Biochemist: The surface this nanobody covers is mostly loops, with a little helix and strand, on a phosphotyrosine protein phosphatase I domain-containing protein from Xanthobacteraceae.

The target sequence is: MTLTRTPAPTEGEAAQALAHIPQRPSILFACRDNSGLSLLAEAMVNHAHRQIRAFSAGIHGSGEVDSVLVDCLDREGIPSDGLSSKPLELFGFSGAPRIDLVVSLVGDAAPRIERMTGVARLPVETWTLEDPSAVSDPRRRRQLYRSLLPRLRDGIAALAAARTEPAAFAA

The starting nanobody is: QVQLQESGGGLVQPGGSLRLSCAASGSISSIYAMGWYRQPPGKQREWVATIDRDGGVLYADSVKGRFAISRDNAKNTVYLQMNDLKPEDTAVYYCNAMGKFGRSWGQGTQVTVSS

Predicted structure:
């Protein structure tokens, strides 16, 4: 499996979008059905990166939280309590939390994301990763989650680092 | 924070009905949507239905036409009317509130559909 994060043309947009947020930015990780891949990213961010807030959703509906994901998080010491699979449309509700960046984990879905959330020109960064929801063998899914951890860690660290400019009045 | 209190669970025969309630208190002005999830025996929590502040609703395919979510804004209470209940609807049902600071969960109420 090859995990590729393509820096052009979206790398500059993500950094610019996050650099201008005066308070804790909110990032929405999206995958096919929110059963594993986007939940992993959400859990990793919220566990280790207080400077950003993560949410997750499925672009093509919702599913059941993958028990293999739960086992993976447990091995990593990352809490999984409260994780849930949910459809992207929930972020288009009136009064939904402001989302400053969407990270699509399953390829270019920006037009669908705009339709489903109603937010025109919402910044979308694409990390095309192999989605565990497409892998039926639980042993292969476990190996895939394991291989995804360092790639997600690096991508998340890069997003967190885009917040390197301190506010003018922060102590 | 937001506190959520569920009620209305119980034992019911197949084809029967139950109405679940969830009252929200605390920092409720931050809530934009409330809804229900369920955790069947031996399975993980799955989404059931959500209602926003303006009465917009979404349902999981498995419950469309049988369940109805509604909201009493004066009481900050959300209801789930569950009709034509089936054994596969057996689960702990959790109220959920989505707000600008994240998600809040209730403690759950047991629904058992058995003859």
């Amino acid at each position: 499996m090859t995990l590729t994060r393509t820096p052009a043309p979206t790398e500059g947009e993500a950094a610019q979008a996050l650099a201008h947020i005066p308070q804790r930015p909110s990032i929405l990780f999206a995958c096919r059905d929110n059963s594993g891949l986007s939940l992993l990213a959400e859990a990793m961010v919220n566990h280790a990166h207080r400077q950003i807030r993560a949410f997750s959703a499925g672009i093509h509906g919702s599913g059941e939280v993958d028990s293999v994901l739960v086992d993976c998080l447990d091995r990593e010491g990352i809490p999984s309590d409260g994780l849930s699979s949910k459809p992207l449309e929930l972020f288009g509700f009136s009064g939904a939390p402001r989302i400053d960046l969407v990270v699509s984990l399953v390829g270019d879905a920006a037009p669908r994301i705009e339709r489903m959330t109603g937010v025109a020109r919402l910044p979308v960064e694409t990390w095309t990763l192999e989605d565990p929801s497409a892998v039926s063998d639980p042993r292969r899914r476990r190996q895939l989650y394991r291989s995804l951890l360092p790639r997600l860690r690096d991508g998340i660290a890069a997003l967190a680092a885009a917040r390197t400019e301190p506010a003018a009045f922060a102590a | 924070q937001v506190q959520l209190q569920e009620s209305g669970g119980g034992l019911v025969q197949p084809g029967g009905s139950l109405r679940l309630s969830c009252a929200a208190s605390g920092s409720i002005s931050s809530i934009y949507a409330m809804g229900w999830y369920r955790q069947p025996p031996g399975k993980q929590r799955e989404w059931v239905a959500t209602i926003d502040r303006d009465g917009g609703v979404l349902y999981a395919d498995s419950v469309k036409g049988r369940f109805a979510i509604s909201r009493d804004n004066a009481k900050n209470t959300v209801y789930l009317q569950m009709n034509d209940l089936k054994p596969e609807d057996t689960a702990v049902y959790y109220c959920n509130a989505m707000g600008k600071f994240g998600r809040s969960w209730g403690q759950g109420t047991q629904v058992t559909v058995s003859s």

Structural biologist: Numbering runs sequentially along each chain, not by an antibody scheme. All structures and binding effects here come from computation rather than measurement. The starting nanobody has no reliably modelled position on the target. Each round alters the template, meaning the best design so far.

Biochemist: What affinity change is expected from Y32F+D52S+D54E?

Structural biologist: A predicted increase, making this the template. A defined complex emerges: Phe32 in CDR1 rests against the target's Gly95, Ala96 and Pro97. In CDR2, Ser52 meets the target's Phe93, while Glu54 grazes its Ser94. Shedding a hydroxyl and a charge may suit this largely nonpolar loop, though no single substitution can take the credit.

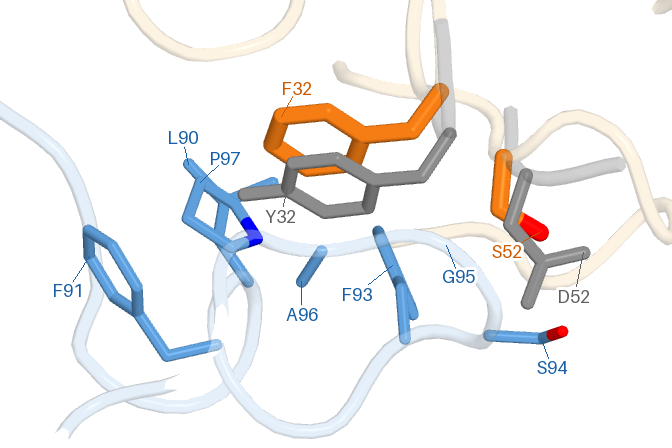
Y32F and D52S beside target Phe93 to Pro97, with old side chains gray, new ones orange and target residues blue. Throughout, dashed lines are the polar contacts of just the one model drawn; a bond that most other predictions lack is treated as absent in the text.

Biochemist: Could F32Q+F101L strengthen binding?

Structural biologist: No, it likely weakens it greatly, and the complex becomes uncertain. Glutamine puts a polar amide where Phe32 covered the target's Gly95 to Pro97. Phe101 in CDR3 only brushed the target's Phe55, so I suspect position 32 more.

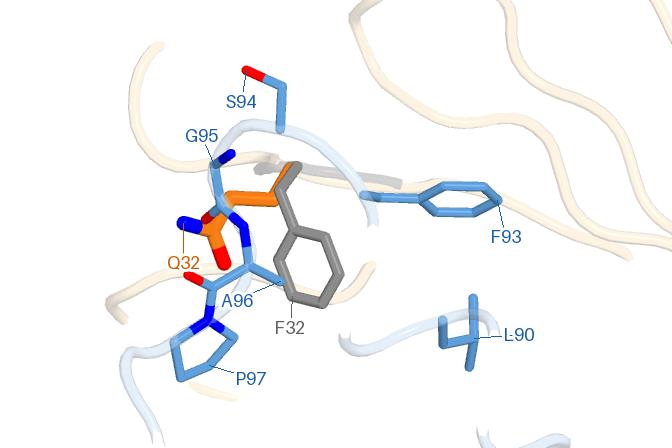
F32Q overlaid on the template's pose, near target Gly95, Ala96 and Pro97.

Biochemist: Does F32H+S52R+G56S leave binding intact?

Structural biologist: No, the prediction is severe impairment, with no dependable pose. Histidine is a more polar ring than Phe32, and arginine brings bulk and charge where Ser52 met the target's Phe93. Gly56 in CDR2 only skimmed that same residue. Any of these changes could contribute.

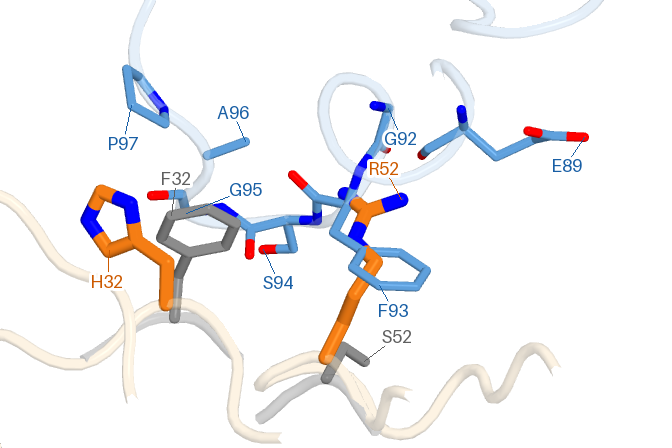
F32H and S52R overlaid on the template's pose, near target Phe93 to Pro97.

Biochemist: How should K100P affect affinity?

Structural biologist: The models give a large decrease and no settled placement. Lys100 in CDR3 made only glancing contact with the target's Arg53, Phe55 and Pro97, which hardly explains it. Proline restricts the backbone and removes its amide hydrogen, so it may distort the loop.

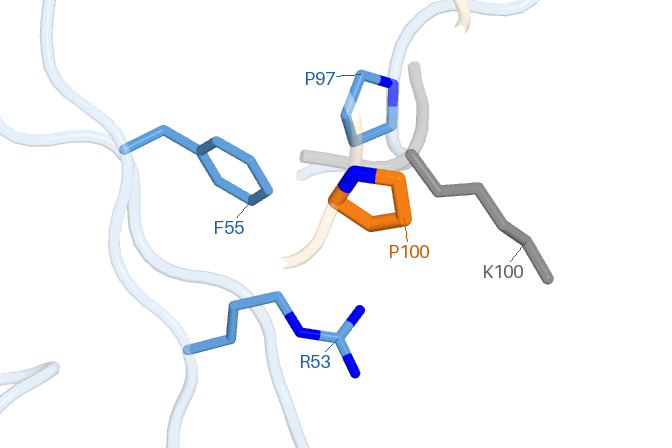
K100P beside target Arg53, Phe55 and Pro97.

Biochemist: Might S52V+E54T+L58F boost binding?

Structural biologist: No, predicted binding falls sharply and the pose is unresolved. Leu58 in CDR2 lay against the target's Glu89, Leu90 and Phe93. A rigid ring there, or branched valine replacing Ser52, might crowd Phe93. Glu54 had little contact to lose.

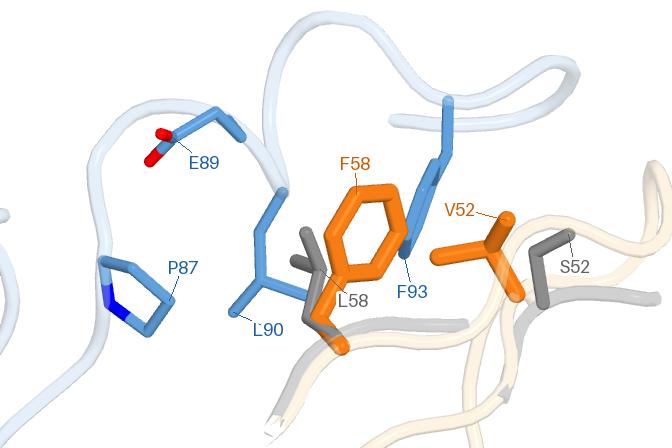
L58F and S52V overlaid on the template's pose, near target Glu89, Leu90 and Phe93.

Biochemist: Is binding preserved with L58P+G99Q+R103K?

Structural biologist: No, it is predicted to weaken, with no clear docking. Proline removes Leu58's reach, and glutamine enlarges CDR3's Gly99, which grazed the target's Pro97. Arg103, also in CDR3, formed a salt bridge with the target's Glu42 and a hydrogen bond to its Gly82 backbone, while sitting near its positive Lys86. Lysine keeps that charge, but its effect can't be separated out.

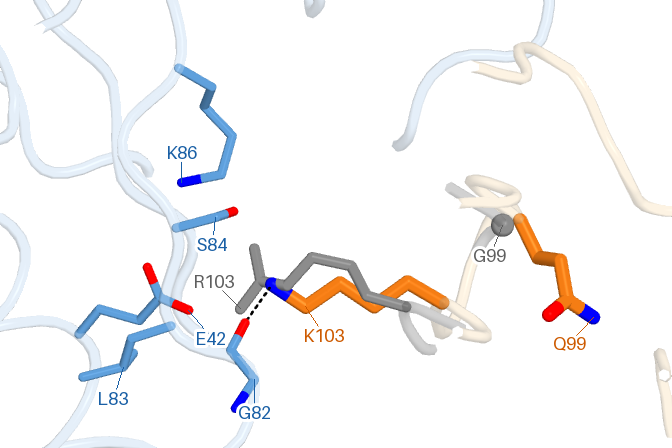
R103K and G99Q, with target Glu42, Gly82 and Lys86.

Biochemist: What is expected of F32T alone?

Structural biologist: A large drop in predicted affinity, and no trustworthy pose. This isolates position 32. Small, polar threonine presumably can't cover the target's Gly95, Ala96 and Pro97 as the broad phenyl ring does.

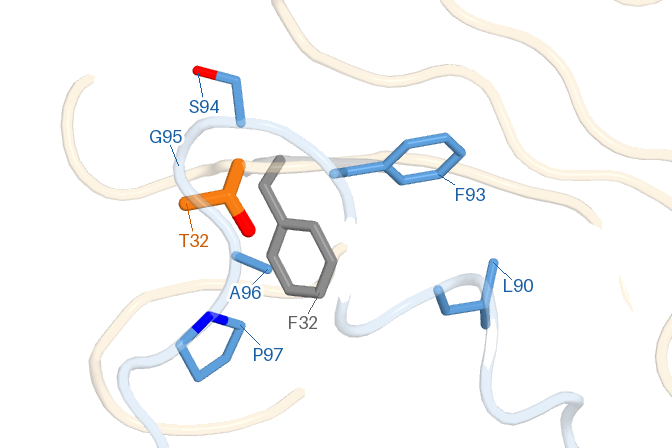
F32T beside target Gly95, Ala96 and Pro97.

Biochemist: Could F32L+F101Y improve binding?

Structural biologist: No, it likely reduces it substantially, leaving the placement unclear. Leucine stays hydrophobic but lacks the flat face Phe32 offered the target's loop, so shape may matter too. However, the hydroxyl added at position 101, formerly just touching the target's Phe55, could share the blame.

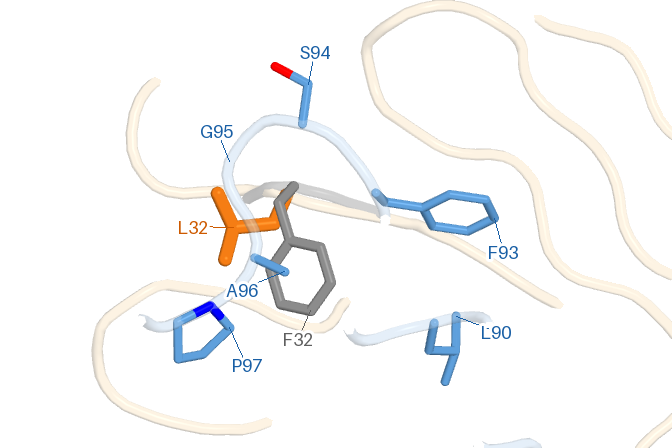
F32L overlaid on the template's pose, near target Gly95, Ala96 and Pro97.

Biochemist: Does binding hold up with S52T+R103S?

Structural biologist: No, the models show a decline and no firm pose. Threonine adds a methyl group where Ser52 met the target's Phe93, and serine gives up the arginine's links to the target's Glu42 and Gly82. Either could be responsible.

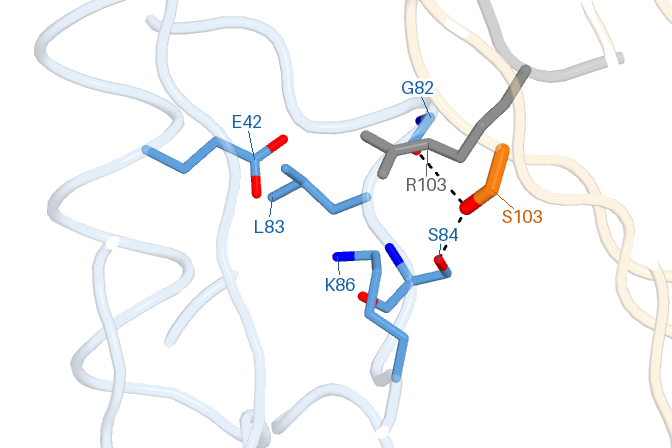
R103S beside target Glu42, Gly82 and Lys86.

Biochemist: Which way should R103E move affinity?

Structural biologist: Upward, by prediction, and it becomes the template. Glu103 gives up the salt bridge and the Gly82 bond, and even sits near the target's negative Glu42. But it gains a hydrogen bond to the target's Ser84 and no longer sets a positive charge beside Lys86. I infer that those benefits outweigh the losses.

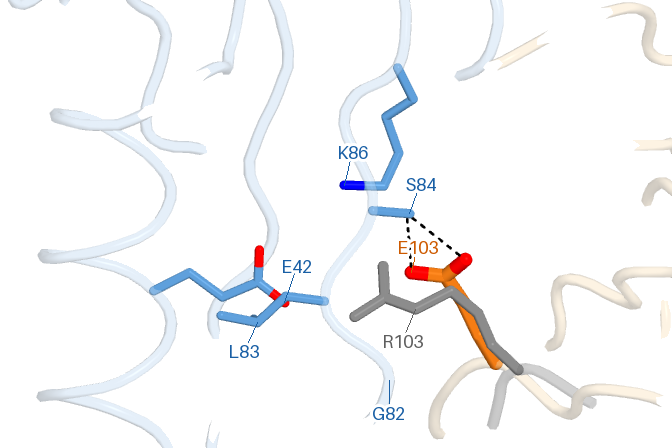
R103E among target Glu42, Ser84 and Lys86.

Biochemist: Could S52W tighten binding?

Structural biologist: No, it likely loosens it drastically, and the models find no convincing complex. Tryptophan might in principle stack with the target's Phe93, but little Ser52 already reaches that ring, so there is probably too little room.

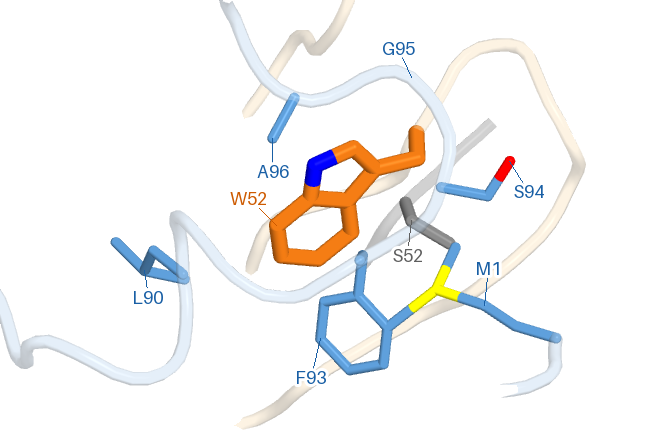
S52W beside target Phe93 and Ser94.

Biochemist: Does F32I+S52H+G102L spare binding?

Structural biologist: No, predicted binding suffers badly and the pose is indeterminate. In this template Phe32 also reaches the target's Phe93, so both isoleucine and histidine may disturb the fit around that ring. Leucine also adds bulk at CDR3's Gly102, which lightly touched the target's Arg53.

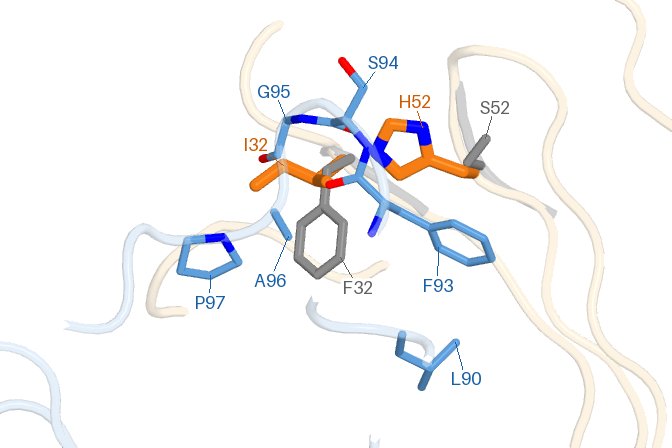
F32I and S52H overlaid on the template's pose, near target Phe93 to Pro97.

Biochemist: What change do you expect from F32M+S52D+G99E?

Structural biologist: A steep predicted decrease, without a credible pose. Flexible methionine replaces the ring of Phe32, and negative charges arrive near the target's Phe93 and Pro97. Those nonpolar partners offer a carboxylate little, though the individual costs are unknown.

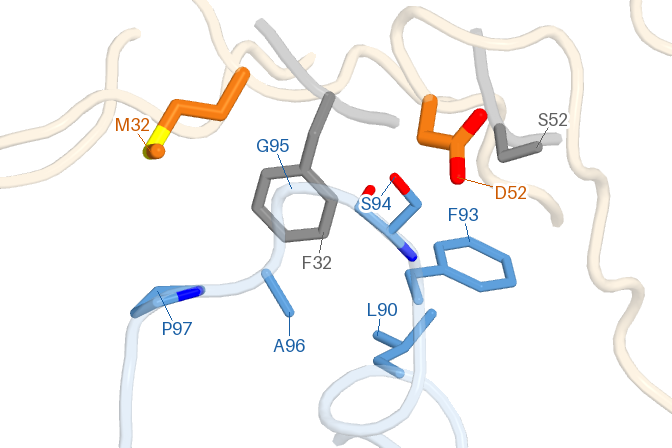
F32M and S52D beside target Phe93 to Pro97.

Biochemist: Might F32L+S52D+F101H enhance binding?

Structural biologist: No, it likely weakens it greatly, although a pose survives. Leu32 keeps the target's Gly95 and Pro97 but loses Phe93 and Ala96, and the binder's Met98 loses the target's Leu90. Asp52 still contacts Phe93, now joined by the binder's Thr50. Where Phe101 grazed the target's Arg53, His101 makes a backbone hydrogen bond to it. The gains apparently don't offset the thinner hydrophobic packing.

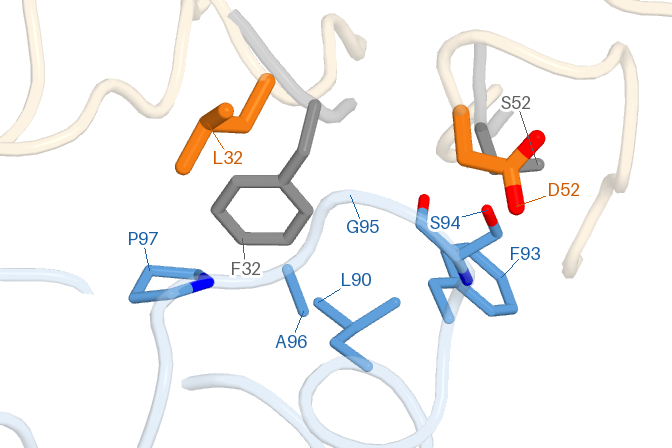
F32L and S52D beside target Phe93, Gly95, Ala96 and Pro97.

Biochemist: Does L58D leave binding intact?

Structural biologist: No, it is predicted to impair it heavily. Leu58's packing against the target's Glu89, Leu90 and Phe93 disappears, and Asp58 puts a negative charge near Glu89. Lost hydrophobic contact and repulsion probably both count.

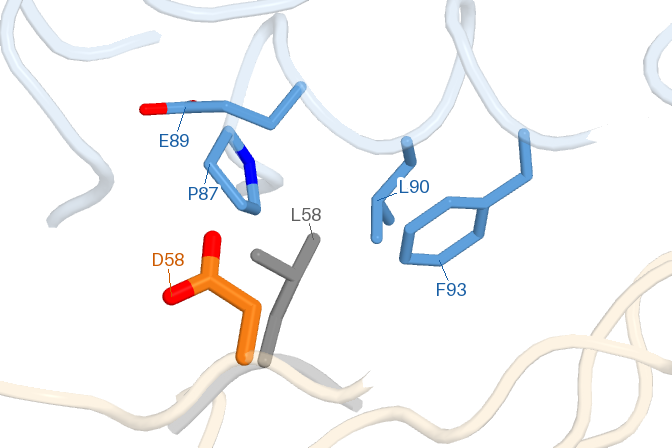
L58D beside target Glu89, Leu90 and Phe93.

Biochemist: What is the expected affinity change for V57A+M98F?

Structural biologist: An increase in the models, so both are kept. Position 57 in CDR2 has no persistent target contact either way. In CDR3, Phe98 lies against the target's Lys86 and Leu90, as methionine did. Around it, Phe32 gains Leu90 while the binder's Thr50 and Leu58 lose it. The binder's Arg45 and Lys100 also gain backbone hydrogen bonds to the target's Val65 and Arg53, respectively. The stiffer ring may reseat the interface, but Ala57 could help indirectly.

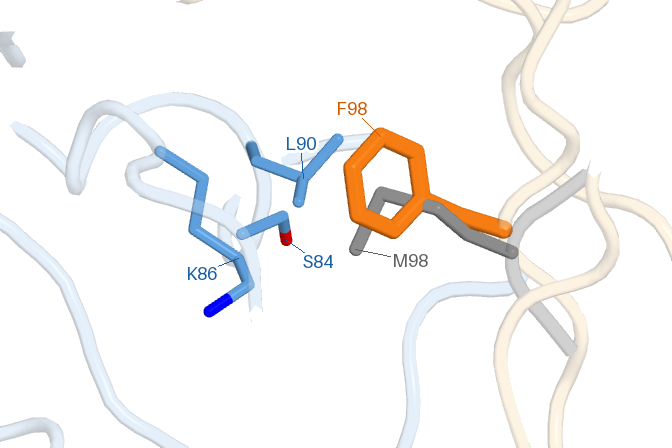
M98F beside target Ser84, Lys86 and Leu90.

Biochemist: Which design is best overall?

Structural biologist: That one, carrying Y32F+D52S+D54E+V57A+M98F+R103E. Its predicted binding is far better than the start's, and its interface is confidently modelled.

Its sequence is: QVQLQESGGGLVQPGGSLRLSCAASGSISSIFAMGWYRQPPGKQREWVATISREGGALYADSVKGRFAISRDNAKNTVYLQMNDLKPEDTAVYYCNAFGKFGESWGQGTQVTVSS

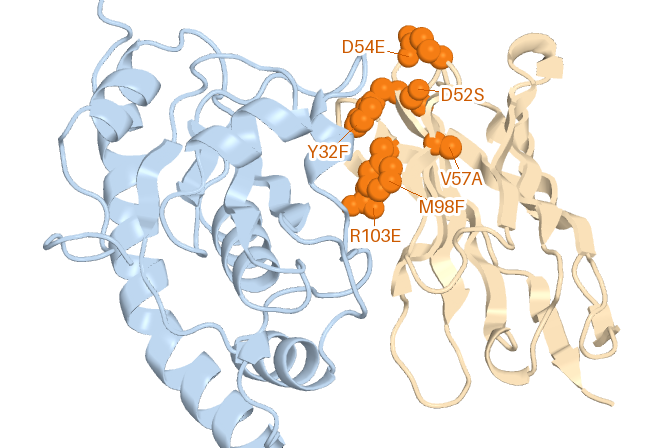
The whole final complex, with the target pale blue, the binder pale orange and side chains that differ from the start as orange spheres.

Biochemist: So what does this target want from a binder?

Structural biologist: The predictions favor hydrophobic cover over its Leu90 and the loop from Phe93 to Pro97. On the binder, that means phenylalanine at 32, a small, uncharged serine at 52 and leucine at 58, with Ala33 also touching Phe93. Phe98 fits against the target's Lys86 and Leu90, and glutamate is preferred to arginine at 103, where it bonds to the target's Ser84. The backbone at binder positions 100 and 101 engages the target's Arg53.

The unvaried framework contributes too: Tyr37 and Trp105 meet the target's Ser84, residues 43 to 46 run along its Glu64 and Val65, and Trp47 lies against its Ser62 and Pro87.

The models argue against giving up the phenyl ring at 32, adding bulk at 52, putting an acid at 58 or placing proline at 100. Those warnings are firmest for threonine, tryptophan, aspartate and proline, respectively, since each appears on its own.